# A nanobody against P2-like prophage tail protein X

Our target is P2-like prophage tail protein X, from Pseudomonadota.

Target sequence: MRTYTTQDGDVLDALCYAEYGAEHGTTEAVLAVNPILAQHPAVLPAGVVILLPDLQSSSPVKTQVQLWD

Starting nanobody, numbered sequentially along the chain: QVQLVESGGGLVQAGGSLTLSCVASGRTSDNYIYGWFRQAPGKEREFVAAIYLGDDDTNYADSVKGRFTISRDDAKNTVYLQMNSLKPEETAVYYCAATEAGGILEPRGEDNYWGQGTQVTVSS

Co-folded model of the target and the binder:
């Protein structure tokens, strides 16, 4: 897991998008390792330390076009 | 319950170094996040550094990167903050904070464990 410290105005959904990309379920995965965040407003103040799980939920068919060109 | 005691604060000249210690007692494990926060007079408490004891992953405030190092000694249940190249504006009370993974650390989080703080004074 990786520690992350928020910046003022961070929003959980936007943070997940920035860290994991457009994958679905990333917000739920972060909430699973930081369940207290479900009780917090979506907008986070600066200086909050949370854990970010290693989500290798990207599609396994992620293209390796360079190998086959 | 976890109890935290900070030590190592004091007076140091600008450019000097200081090592803070945070000794944890009670119900501790590697499934904890520790952090250092600081509060200068008249200012809000701000994040300095954090470590997750499960895998020793660390994070630092931009203002201290490259000068401060957070570390741990599991045998002593102690988390350290090595502070190098100290600046007068880093004069503050430094607080150790902890939470079990699944919680979060907040600058004044009431659900976090807090030490009583240790004063660091950096003179010019």
């Amino acid at each position: 897991m990786r520690t992350y410290t928020t910046q003022d105005g961070d929003v959980l959904d936007a943070l997940c998008y920035a860290e994991y990309g457009a994958e679905h379920g990333t917000t739920e995965a972060v909430l699973a390792v930081n369940p207290i965040l479900a009780q917090h407003p979506a907008v986070l103040p600066a200086g909050v330390v949370i854990l970010l799980p290693d989500l290798q939920s990207s599609s396994p068919v992620k293209t390796q076009v360079q190998l086959w060109d | 319950q976890v109890q935290l005691v900070e030590s190592g604060g004091g007076l140091v000249q600008a450019g000097g170094s200081l090592t803070l210690s945070c000794v944890a007692s009670g119900r501790t494990s590697d499934n904890y996040i520790y952090g250092w926060f600081r509060q200068a007079p008249g200012k809000e408490r701000e994040f300095v550094a954090a470590i997750y004891l499960g895998d020793d992953d660390t994070n630092y405030a931009d203002s201290v990167k490259g000068r401060f190092t957070i570390s741990r000694d599991d045998a002593k249940n102690t988390v350290y903050l090595q502070m190098n190249s100290l600046k007068p504006e880093e004069t503050a009370v430094y607080y150790c904070a902890a939470t079990e993974a699944g919680g979060i650390l907040e600058p004044r989080g009431e659900d976090n464990y807090w030490g009583q703080g240790t004063q660091v004074t950096v003179s010019s």

Every structure and binding outcome here comes from computation, and none has been measured.

## Around the three CDRs

We begin with G102V. The binder's Gly102, in CDR3, makes a backbone-to-backbone hydrogen bond with the target's Val33. Once valine is in the sequence, predicted affinity is much lower, and the complex has no reliable pose. A branched side chain may crowd the target here, or forbid a backbone shape that glycine allows.

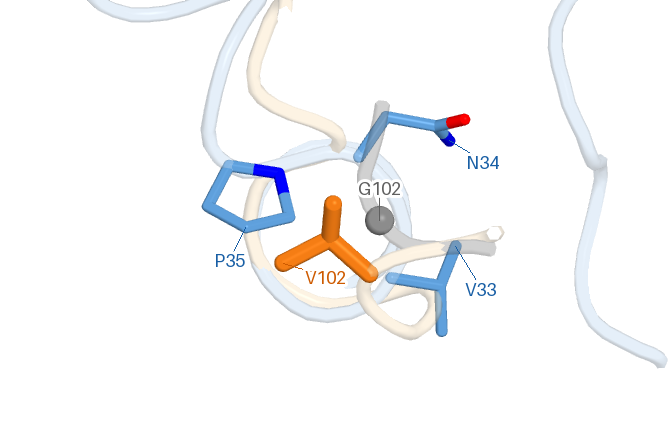
G102V overlaid on the earlier pose near target Val33, Asn34 and Pro35, with the old side chain gray, the new one orange and target residues blue. Dashes in these pictures mark polar contacts in a single prediction; only those that persist from model to model count as bonds in the text.

Back to the starting design, our current lead, for Y32F. Its Tyr32, in CDR1, has no consistent contact with the target. The mutation is roughly neutral for predicted binding. Phenylalanine makes no steady contact either, so the hydroxyl seems to matter little. We keep the tyrosine.

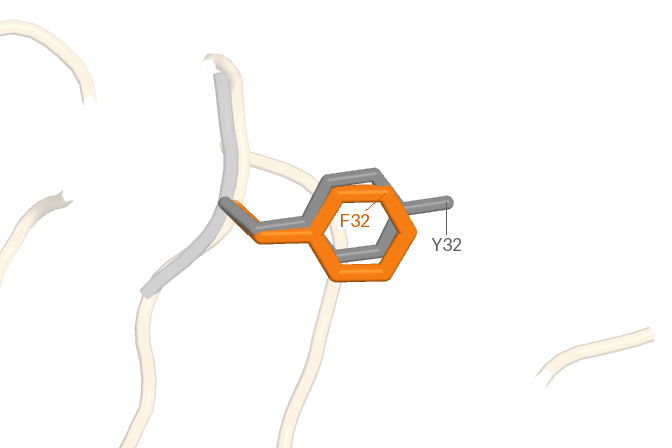
Y32F, with no target residue close enough to draw.

Next door is I33Y, where the binder's Ile33 rests against the target's Leu51. Incorporating tyrosine is expected to reduce affinity sharply. No convincing pose emerges, perhaps because a long aromatic ring cannot fit where a compact aliphatic group sits.

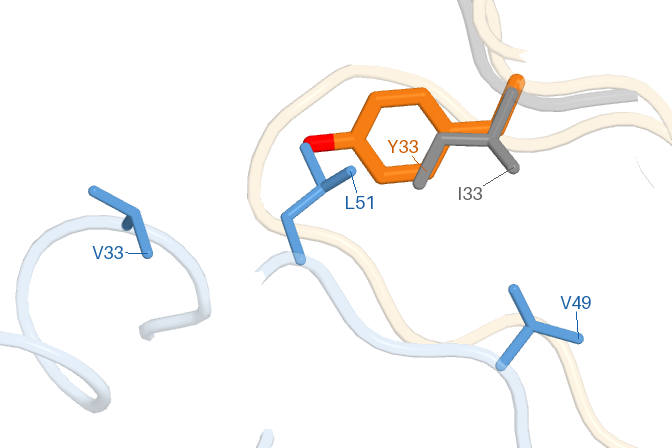
I33Y overlaid on the earlier pose, with target Val33, Val49 and Leu51.

Now I51T, in CDR2, where the binder's Ile51 only grazes the target's Thr3. Put simply, the model has this binder sticking far less tightly, with no settled pose. So faint a contact hardly explains that. This position usually faces a nanobody's core, and a smaller, polar residue may give the loop poorer support.

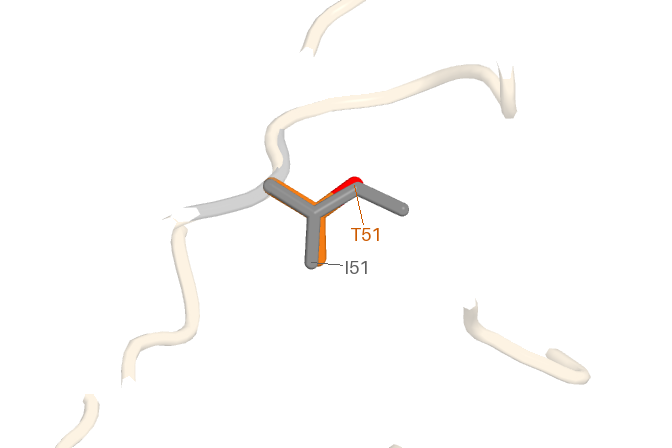
I51T, with no target residue within drawing range.

## CDR3 and the hydrophobic patch

Consider I104Y. The binder's Ile104 nestles among the target's Ile36, Leu37, His40, Val48 and Ile50. The model suggests that tyrosine leaves affinity lower than before, and it cannot place the binder with confidence. This mostly greasy patch probably has trouble accommodating a large ring with a polar tip.

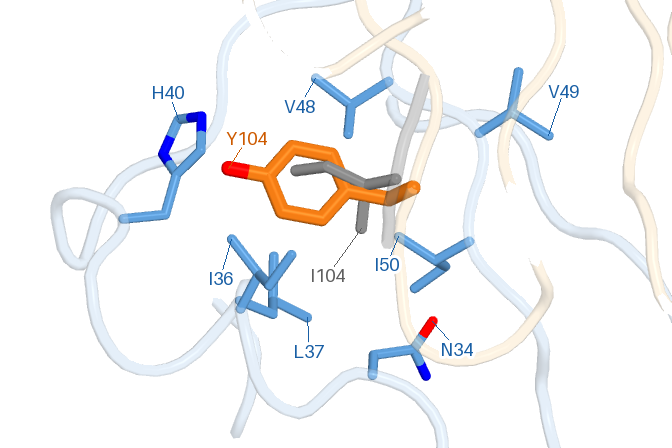
I104Y with target Asn34, Ile36, Leu37, His40 and Val48 to Ile50.

The next design is T99I/I104V. It changes that same isoleucine along with Thr99, a CDR3 residue with no steady target contact. Once both mutations are in, predicted affinity is higher, and this becomes the current lead.

Val104 keeps the patch contacts except for His40, while Ile99 stays out of the interface. Elsewhere, the binder's Asn59 gains a hydrogen bond to the backbone of target Thr5. Its Phe47 loses touch with target Gly47, and its Gly102 loses the bond to Val33. Valine may sit more comfortably, or Ile99 may brace the loop, but we cannot divide the credit.

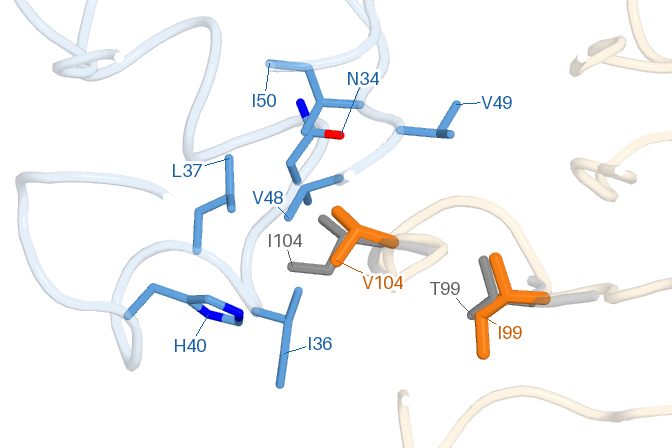
T99I/I104V with target Asn34, Ile36, Leu37, His40 and Val48 to Ile50.

## CDR2 and CDR3 at the target's strands and loops

That brings us to Y52L/D55S, in CDR2. In the current lead, Tyr52 lies against the target's Leu51, and Asp55 hydrogen-bonds to the backbone of target Met1. The pair is predicted to be unfavorable for binding.

Leu52 reaches both Met1 and Leu51, but Ser55 merely brushes Met1. The binder's Asn59 loses its packing on target Thr3 and its bond to the Thr5 backbone, although its Glu106 now meets target His40. Serine may be too short for aspartate's job, or the ring may be missed.

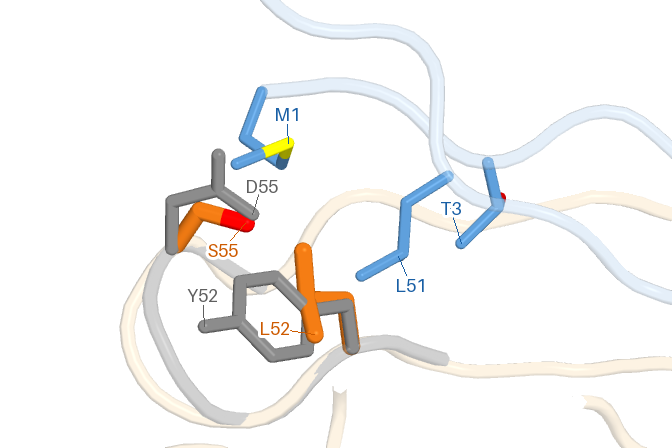
Y52L/D55S with target Met1, Thr3 and Leu51.

Now take G102K. In the current lead, Gly102 just skims the target from Val33 to Ile36. Incorporating lysine is expected to cut affinity greatly, and no dependable pose is found. Valine and lysine have little in common, which suggests that glycine's small size or backbone freedom is what matters.

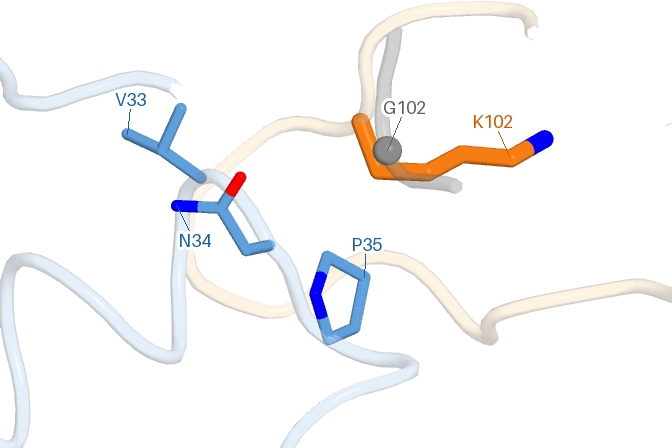
G102K overlaid on the earlier pose, with target Val33, Asn34 and Pro35.

D57I/V104Y changes both loops. The binder's Asp57 leans on target Arg2 and hydrogen-bonds to the backbone and side chain of Thr3, while its Val104 occupies the hydrophobic patch. In short, this binder is predicted to hold on far less tightly, and its placement is uncertain. Isoleucine's side chain cannot make those bonds, and tyrosine at 104 has already fared poorly alone, so both may contribute.

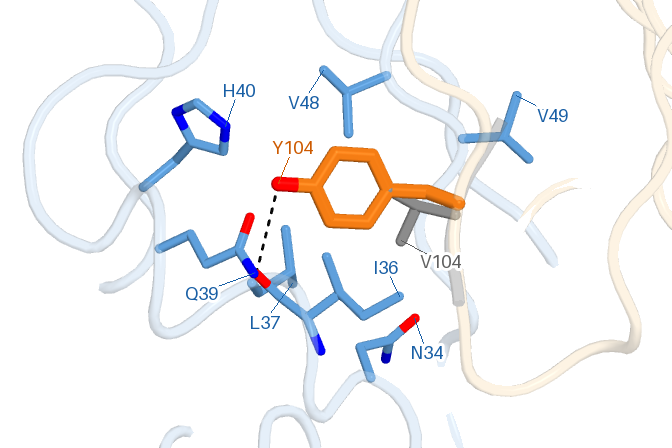
V104Y, from the pair D57I/V104Y, with target Asn34, Ile36, Leu37, Gln39, His40, Val48 and Val49.

Further along CDR3 comes P107A. The binder's Pro107 sits against the target's Gly47. The model suggests that alanine leaves affinity lower than before. Ala107 hardly reaches Gly47, and the binder's Asn59 again loses its Thr3 packing and its bond to the Thr5 backbone. Proline probably offers both a surface to pack with and a stiffer loop.

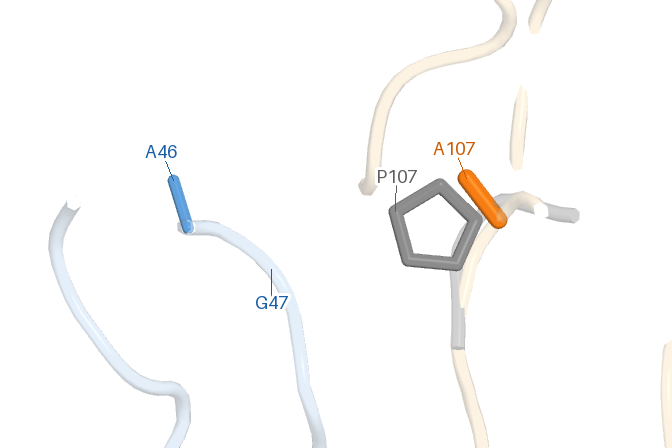
P107A with target Ala46 and Gly47.

What about P107G, at that same contact with target Gly47? With glycine in the sequence, predicted affinity is far lower, and there is no trustworthy pose. The order of proline, alanine, then glycine fits the idea that this spot rewards rigidity and some side-chain surface.

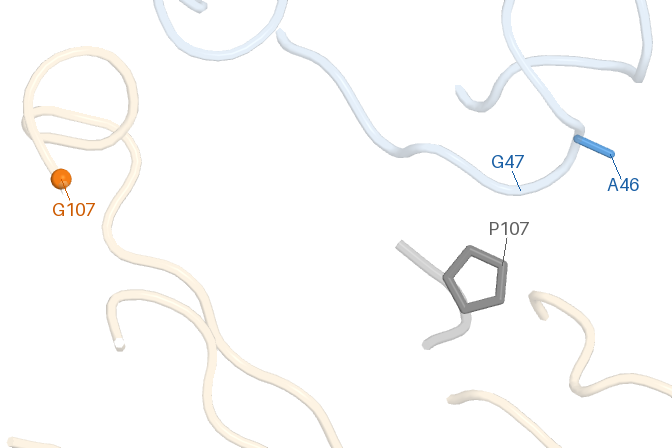
P107G overlaid on the earlier pose, with target Ala46 and Gly47.

## CDR2 and the target's N-terminus

We turn to T58N. The binder's Thr58 makes only glancing contact with target Thr3. The mutation is favorable for predicted binding, and it joins the current lead. Asn58 is just as peripheral, but its neighbor Asn59 gains a hydrogen bond to Thr3 and gives up the one to the Thr5 backbone. The benefit may be indirect, through how that neighbor is positioned.

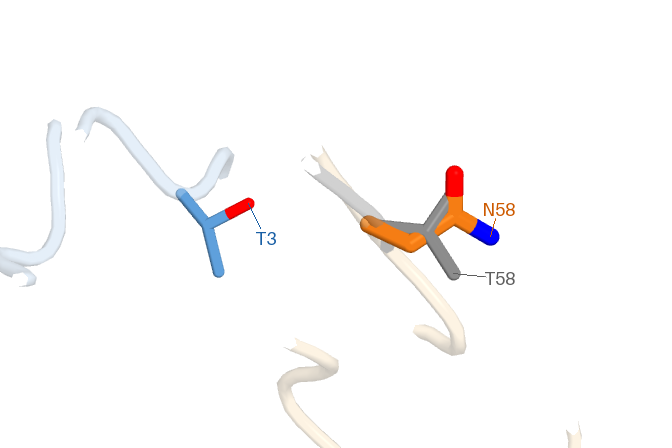
T58N with target Thr3.

Then there is Y52M. In this lead, Tyr52 touches both Met1 and Leu51 of the target. Incorporating methionine is predicted to reduce affinity severely, and the pose becomes unreliable. Together with the leucine design, this suggests that a flat, rigid ring serves here in a way that hydrophobicity alone does not.

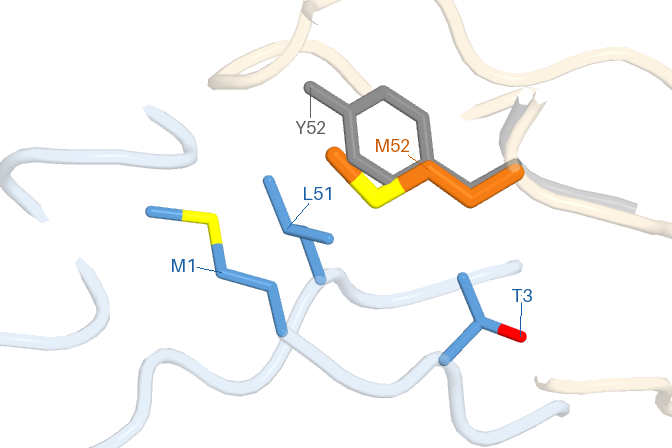
Y52M with target Met1, Thr3 and Leu51.

With I51L, we revisit the binder's Ile51 and its faint contact with target Thr3. Put simply, the modelled binder sticks far less tightly, and no pose is convincing. Contacts again offer little explanation. Threonine keeps the branching near the backbone and leucine keeps the size and greasiness, so the loop may need both at once.

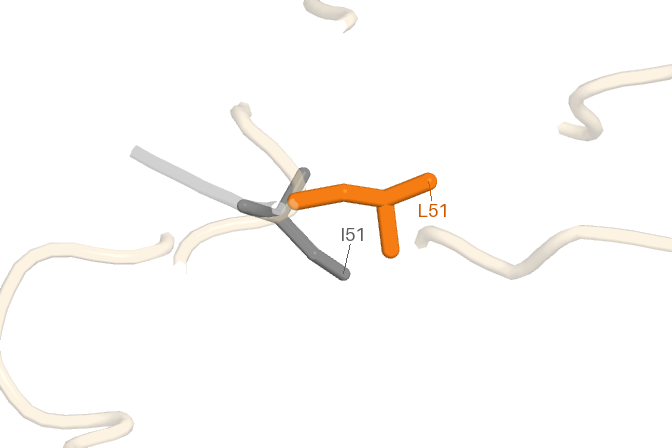
I51L, with no target residue near enough to show.

Now G54R. The binder's Gly54, in CDR2, has no lasting contact with the target. The model suggests that arginine leaves affinity higher than before, so we carry it into the current lead. Arg54 makes no steady contact either, but the adjacent Asp55 now also packs against target Met1. A small shift in the loop could be responsible, though the contacts do not settle it.

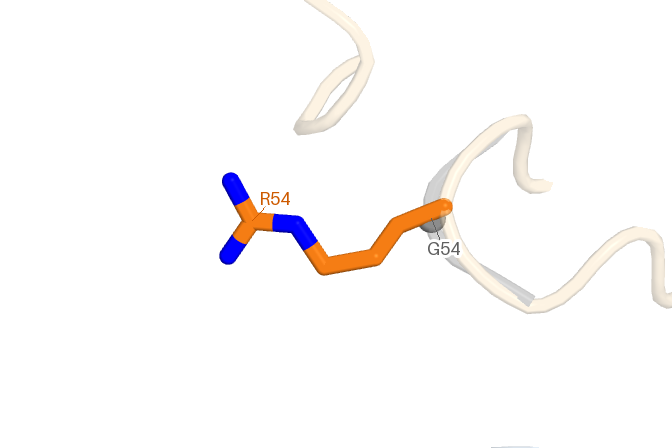
G54R, with no target residue close enough to draw.

## The hydrophobic patch and its surroundings

I33W/V104L changes the binder's Ile33, which meets target Leu51, and its Val104, which meets Ile36, Leu37, Val48 and Ile50. Once these are in the sequence, expected affinity is much lower, with no well-defined pose. Tryptophan may crowd position 33, as we suspect tyrosine does, but leucine's different branching at 104 could also be involved.

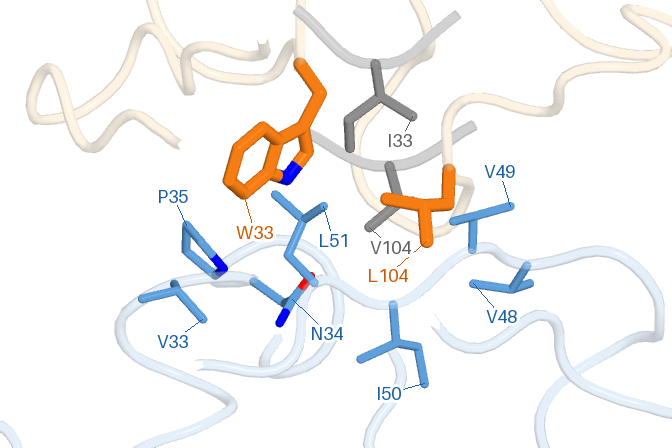
I33W/V104L with target Val33 to Pro35 and Val48 to Leu51.

Next is V104M/E106L. The binder's Val104 sits in that same patch, while its Glu106 hydrogen-bonds to target His40 and lies against Val48. This combination is predicted to be strongly unfavorable for binding.

Met104 covers the patch and adds His40. Leu106 keeps Val48 but cannot bond to the histidine, and the binder's Asn59 loses its bond to target Thr3. The missing polar contacts or methionine's flexibility could be the cost. Notice that reaching more of the patch does not guarantee a better prediction.

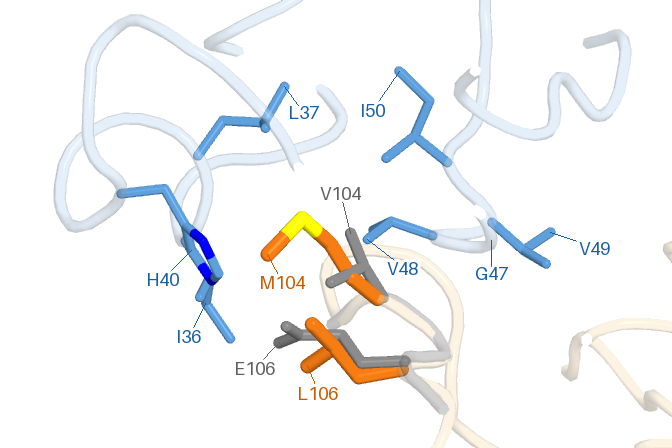
V104M/E106L with target Ile36, Leu37, His40 and Gly47 to Ile50.

## What this target wants

The best design overall carries G54R/T58N/T99I/I104V. Its predicted binding is far better than at the start, and its modelled interface is moderately confident.

Final sequence: QVQLVESGGGLVQAGGSLTLSCVASGRTSDNYIYGWFRQAPGKEREFVAAIYLRDDDNNYADSVKGRFTISRDDAKNTVYLQMNSLKPEETAVYYCAAIEAGGVLEPRGEDNYWGQGTQVTVSS

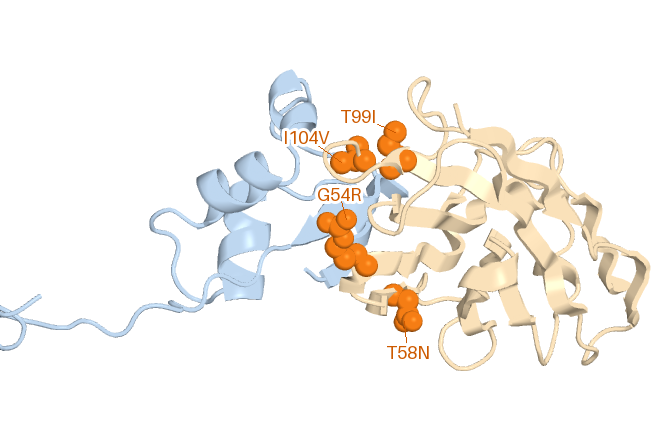
The final complex, with the target pale blue, the binder pale orange and side chains that differ from the start as orange spheres.

The predictions favor a compact, beta-branched hydrophobic residue at binder position 104, set against target Ile36, Leu37, Val48 and Ile50. Beside it, the binder's Leu105 pairs backbones with target Val49, which the binder's Phe47 and Ala50 also cover, though those three are never varied. Glutamate at 106 offers a hydrogen bond to target His40, and proline at 107 suits target Gly47.

At the target's N-terminus, the favored designs keep polar partners: the binder's Asp55 for Met1, Asp57 for Thr3, and Asn59 for Thr3 and Thr5. Against target Leu51, they keep an aliphatic Ile33 and an aromatic Tyr52.

The predictions argue against large rings at binder positions 33 and 104, against adding a side chain at 102, and against replacing Ile51, Tyr52 or Pro107. Arg54 and Asn58 each help while scarcely touching the target, if at all. The model therefore favors preserving the close-fitting contacts and tuning the loop residues around them.